Researcher: How does a small helical binder hold on to a sheet surface where hydrophobic side chains mingle with histidines and charged loops line the rim? The target is an integrative and conjugative element protein of the VC0181 family.

Target sequence: MIFTVPELQGLYVLVESNVLDVICAYRQDSQKKHEAGGALMGYRSGQHLHVLHATVPMPLDRSSRISFERLDPGHQLAVTRAWEESQGRVDYLGDWHTHPQWNPSPSGIDYKEWAKLGSTLNKPLLFLIVGKREKIFAAYHVDQKAMPLTADE

Starting minibinder, 91 residues: NAEAEDLIRFIYGMAKVKVRKNGGKALSKEAVAKFAKKMAKVAIPQGVTAEEAEAIIAELPDGTKEERLAKKMMKKFLKELKKLEKKQAAQ

In silico complex, binder last:
Amino acid sequence: MIFTVPELQGLYVLVESNVLDVICAYRQDSQKKHEAGGALMGYRSGQHLHVLHATVPMPLDRSSRISFERLDPGHQLAVTRAWEESQGRVDYLGDWHTHPQWNPSPSGIDYKEWAKLGSTLNKPLLFLIVGKREKIFAAYHVDQKAMPLTADE
Amino acid sequence: NAEAEDLIRFIYGMAKVKVRKNGGKALSKEAVAKFAKKMAKVAIPQGVTAEEAEAIIAELPDGTKEERLAKKMMKKFLKELKKLEKKQAAQ
Repeated sequence: MIFTVPELQGLYVLVESNVLDVICAYRQDSQKKHEAGGALMGYRSGQHLHVLHATVPMPLDRSSRISFERLDPGHQLAVTRAWEESQGRVDYLGDWHTHPQWNPSPSGIDYKEWAKLGSTLNKPLLFLIVGKREKIFAAYHVDQKAMPLTADE
Repeated sequence: NAEAEDLIRFIYGMAKVKVRKNGGKALSKEAVAKFAKKMAKVAIPQGVTAEEAEAIIAELPDGTKEERLAKKMMKKFLKELKKLEKKQAAQ
């Protein structure tokens, strides 16, 4: 999937189809499903982001129908391992999670968590929210600003 | 150069997505030209030379139909990059 950043001309985000298959498998398409989430990893090419991998929910994560907390140390271990095995080429790119709504949109809590990550890492980050159907909200976060992405047609 | 390689592989990844969205078939000449021109304008500010791009594009996979079609788009991109590189050198 290709995304553009409307506010930043000539900037692209590429999400590999295997990543989409993985995160969309956790779509809250039934009343019983909890929110899911994980880390995104891939290449930085200047300001462009190329998402190659995602982590998935792990045993120490905490979730409900309306919340997900990425607490299992396995997420960071996966990021560190990918970085080491790629000789620093594969980097942490951001996070994904699911929402139980048809139209996924960030909550105030999501914005606060994104601001914390952005200030700590001081790098462009990608945030994905998978809705309960086909819709995905995507944001490109840089300079303390979360910019909604648009699918490139 | 690792940075040039990353960008060329990124553009190739986008070309493959364009082919995939087109039902795995070749894009129109107009759509390929539009892609090539846009990507050349992305690559120039990042310091990617036509010489580097040509070498990297030659090494790209082409074992599948999708890959062959995407690589053809990359060759059009290279042509546009050469045009922009010459234009900048004349300033």

Modeller: It has to match both shape and polarity. All structures and binding effects here are computed predictions, not measurements. Each step is compared with the reference, the best design so far.

Researcher: What does K21R, in the binder's first helix, do?

Modeller: It is computed to be neutral. K21 only grazes target D152, and arginine keeps the charge but finds no lasting partner. The starting design remains the reference.

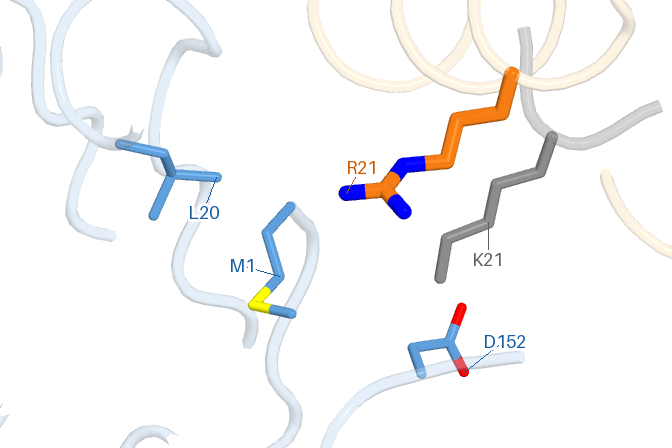
K21R near target M1, L20 and D152, with the old side chain gray, the new one orange and target residues blue. These views use one predicted model apiece and draw its polar contacts as dashes; the text goes by what most predictions agree on, which may be fewer bonds.

Researcher: And F10L, earlier in that helix?

Modeller: This is computed to be strongly favorable and becomes the reference. F10 rests against target Y12, L14, H48 and H50, and leucine keeps all but Y12. Elsewhere, binder E5 gains a salt bridge to target R89, and binder Q46 a hydrogen bond to target S45. The smaller hydrophobic side chain may let the binder seat better.

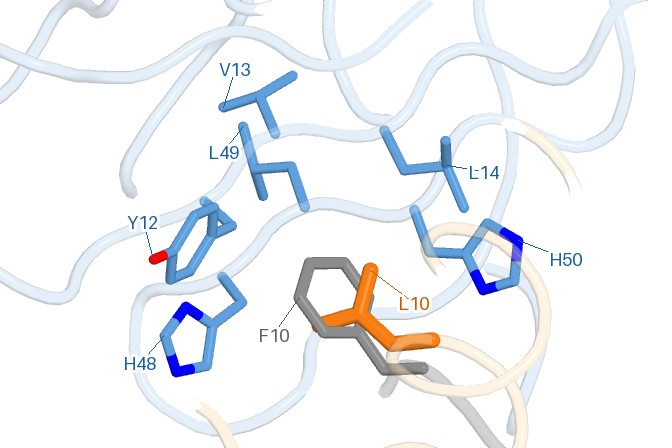
F10L with target Y12, L14, H48 and H50.

Researcher: What about R9M together with M14I, both in the first helix?

Modeller: The pair is computed to be neutral and is not kept. R9 hydrogen-bonds to target Y43 but lies near the like charge of target R89; methionine removes both interactions and just brushes target H50. At position 14, isoleucine retains target I2 and Y12 but loses L14. The individual effects could be small or could cancel.

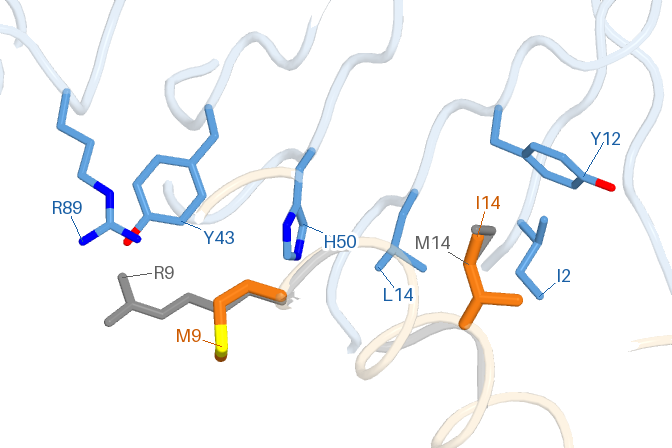
R9M and M14I with target I2, Y12, L14, Y43, H50 and R89.

Researcher: How does A2E fare, near the binder's amino terminus?

Modeller: It comes out neutral in the predictions, so alanine stays. Either residue lies against target R89, and glutamate forms no salt bridge despite its complementary charge.

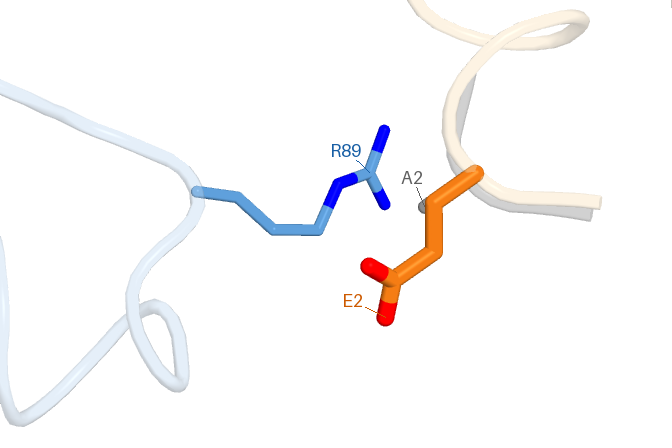
A2E beside target R89.

Researcher: What happens with L10V?

Modeller: That mutation is computed to be strongly unfavorable. Valine keeps target L14 and H48 but trades H50 for Y12, and the binder shifts. Binder E5 and D6 lose their salt bridges to target R89, while D6 moves from target Y43 to S45 and G46. A shorter side chain, branched next to the backbone, seems to seat the helix differently.

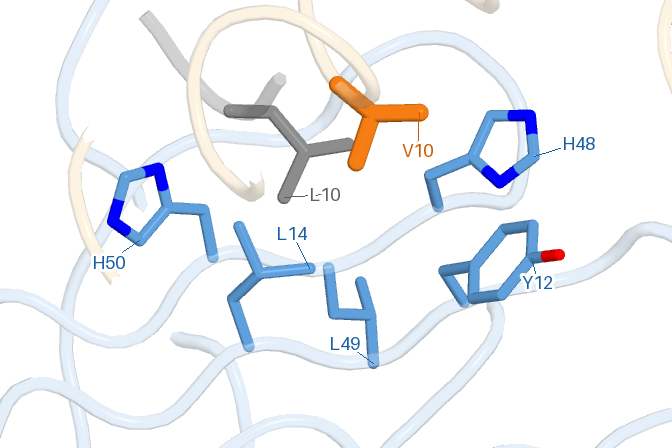
L10V with target Y12, L14, H48 and H50.

Researcher: And L10Y?

Modeller: Tyrosine is computed to be strongly unfavorable. Where leucine nestles against target L14, H48 and H50, this variant cannot be placed reliably, so its contacts are unknown. Excess bulk is a plausible cause, consistent with phenylalanine also trailing leucine.

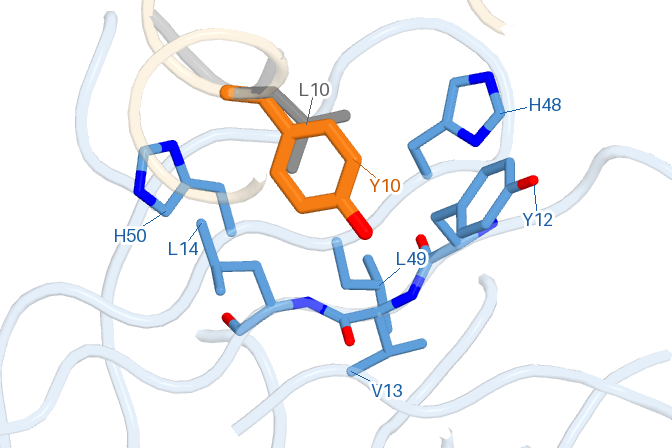
L10Y laid onto the earlier design's pose, with target Y12, L14, H48 and H50.

Researcher: Suppose the first helix takes both L7S and L10N.

Modeller: Together they are computed to be strongly unfavorable. In the reference, L7 lightly touches target S45 and H48, beside the patch that L10 covers. With both made polar, no dependable binding arrangement emerges. Lost hydrophobic packing is a likely reason, though this step cannot divide the blame.

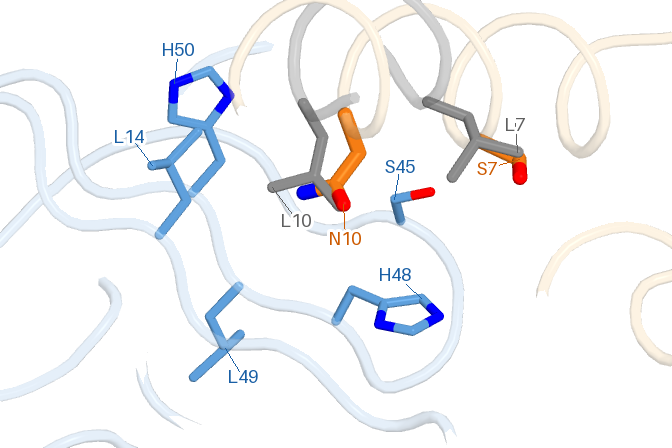
L7S and L10N with target L14, S45, H48 and H50.

Researcher: What does E5Q do, early in that helix?

Modeller: Its computed effect is neutral, and E5 stays. Uncharged glutamine gives up the salt bridge to target R89 and makes no stable contact instead, so that bridge appears dispensable.

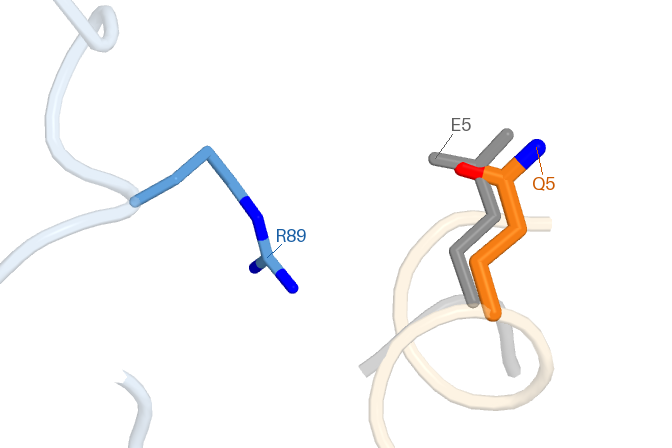
E5Q beside target R89.

Researcher: How about L10I?

Modeller: It is computed to be strongly unfavorable. Like valine, isoleucine exchanges target H50 for Y12 and displaces the binder. The salt bridges to target R89 break, and binder D6 again leaves target Y43 for S45 and G46. Since leucine and isoleucine are isomers, this points to where the side chain branches, beyond size or hydrophobicity.

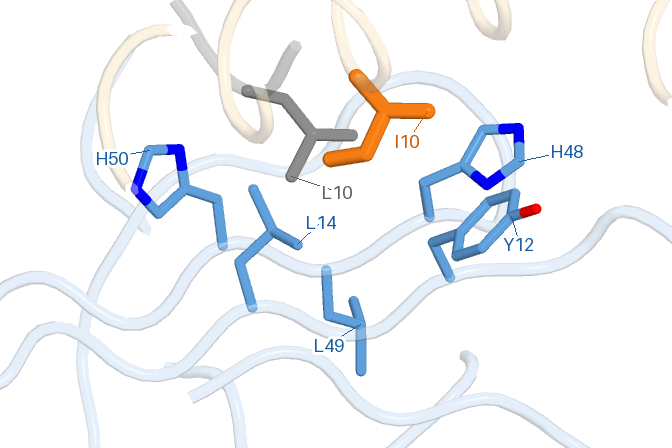
L10I with target Y12, L14, H48 and H50.

Researcher: And E5D?

Modeller: This step is computed to be neutral, leaving the reference unchanged. The shorter acid still pairs with target R89. Binder R9 loses its hydrogen bond to target Y43, at no evident cost.

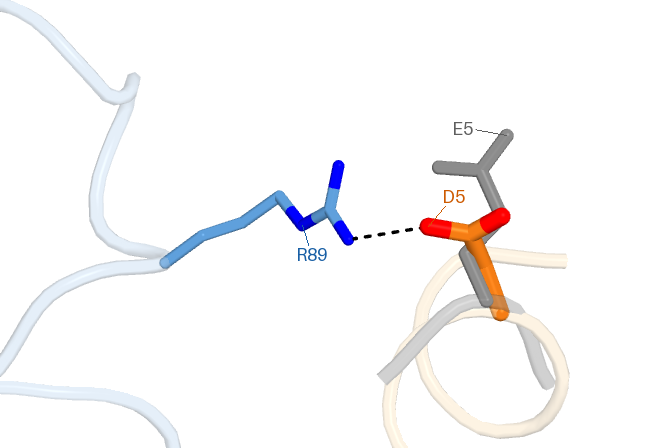
E5D beside target R89.

Researcher: What comes of R9L?

Modeller: It is computed to be favorable and is carried forward. Leucine gives up the hydrogen bond to target Y43 and only skims Y43, H50 and R89, but it removes a positive charge close to target R89. Less repulsion may explain the gain. Methionine also removed that charge without a net benefit, though it came with M14I, which could have masked one.

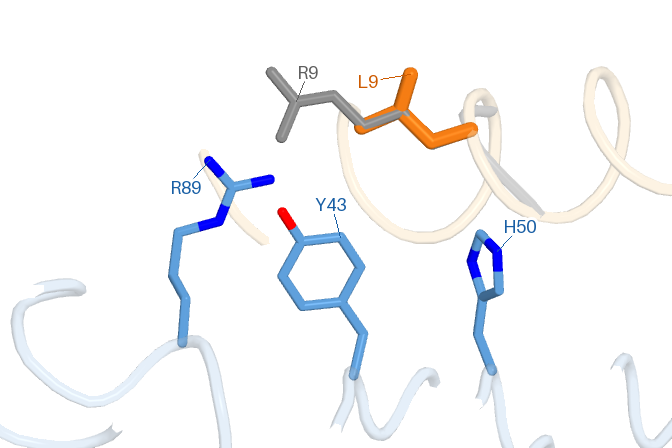
R9L with target Y43, H50 and R89.

Researcher: What about A2H with K16R, both on the first helix?

Modeller: The combination is computed to be favorable, and both enter the reference. Histidine lies against target R89, which alanine by now scarcely reaches. Binder R16 forms a salt bridge with target E16, where lysine had no consistent partner. Binder R20 also gains a hydrogen bond to target S17, while binder K21 loses one to the backbone of target E153. Either mutation, or both, could be responsible.

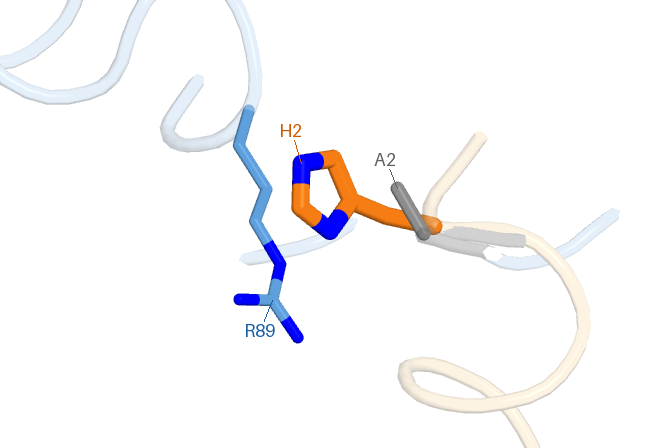
A2H beside target R89.

Researcher: How does M14H compare?

Modeller: Histidine there is computed to be unfavorable, so methionine stays. It still meets target I2 and Y12, but both it and binder L10 lose contact with target L14. Flexible, nonpolar methionine probably suits this hydrophobic patch better than a rigid, polar ring.

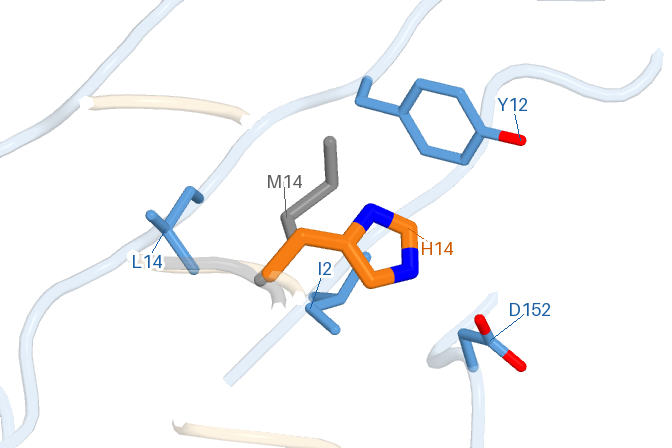
M14H with target I2, Y12, L14 and D152.

Researcher: And L10Q?

Modeller: The computed effect is strongly unfavorable. Leucine's fit against target L14, H48 and H50 gives way to an uncertain placement of the binder. Burying an amide without suitable hydrogen-bond partners may be too costly.

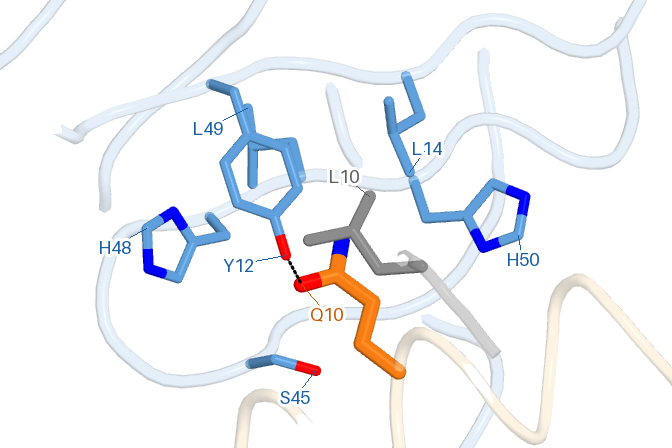
L10Q with target Y12, L14, H48 and H50.

Researcher: What does R20M do, late in the first helix?

Modeller: It is computed to be neutral, so arginine is retained. The hydrogen bond to target S17 becomes a glancing contact, suggesting that this bond contributes little.

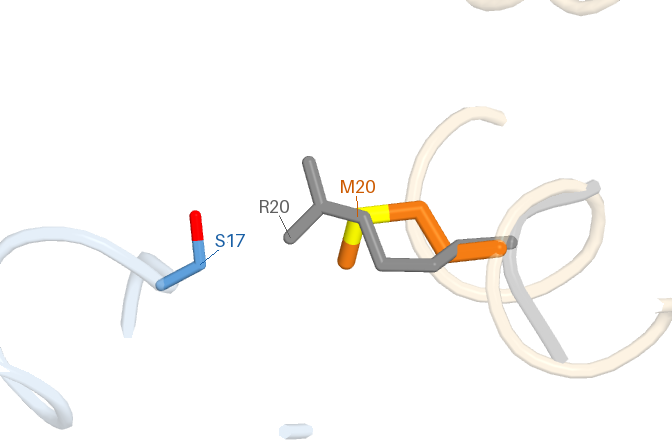
R20M beside target S17.

Researcher: And L10A?

Modeller: Alanine is computed to be strongly unfavorable, and the variant has no trustworthy position on the target. A methyl group is presumably too small to span target L14, H48 and H50 as leucine does.

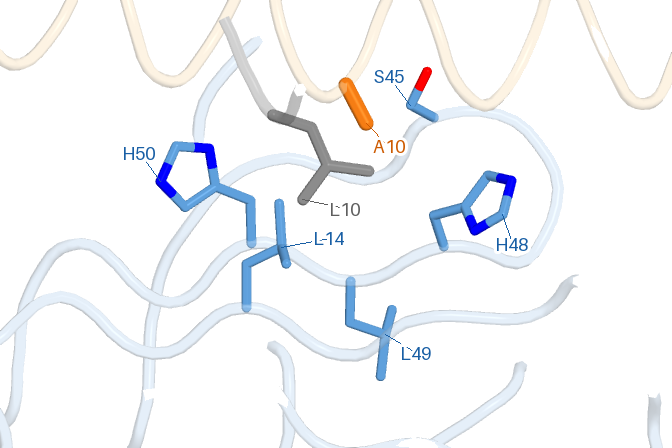
L10A with target L14, H48 and H50.

Researcher: Which design ranks highest overall?

Modeller: The one carrying A2H, R9L, F10L and K16R. It is computed to be strongly favorable relative to the start, and its interface is predicted with confidence.

Its sequence: NHEAEDLILLIYGMARVKVRKNGGKALSKEAVAKFAKKMAKVAIPQGVTAEEAEAIIAELPDGTKEERLAKKMMKKFLKELKKLEKKQAAQ

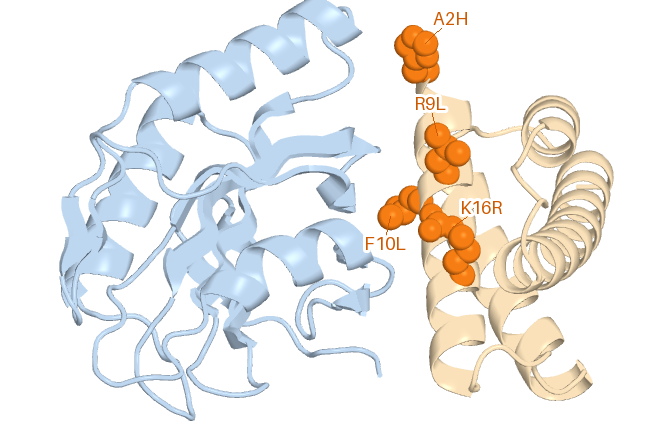
The whole final complex, with the target pale blue, the binder pale orange and side chains that differ from the start as orange spheres.

Researcher: So what does this target want from a binder?

Modeller: Above all, the predictions favor leucine at binder position 10, against target L14, H48 and H50. Binder M14 and V17 extend the hydrophobic face to target I2. From the second helix, M39 and V42 cover target Y12, and Q46 hydrogen-bonds to target S45 and H48, although these residues and V17 are never varied.

At the rim, the predictions favor leucine over arginine at position 9, near target R89, and the pairing of binder H2 and R16, facing target R89 and E16. Binder D6 and K18, also unvaried, form salt bridges with target R89 and D152 respectively, while positions 5, 20 and 21 tolerate the substitutions tried. The predictions argue against histidine at position 14 and, most strongly, against aromatic, polar, very small or beta-branched side chains at position 10.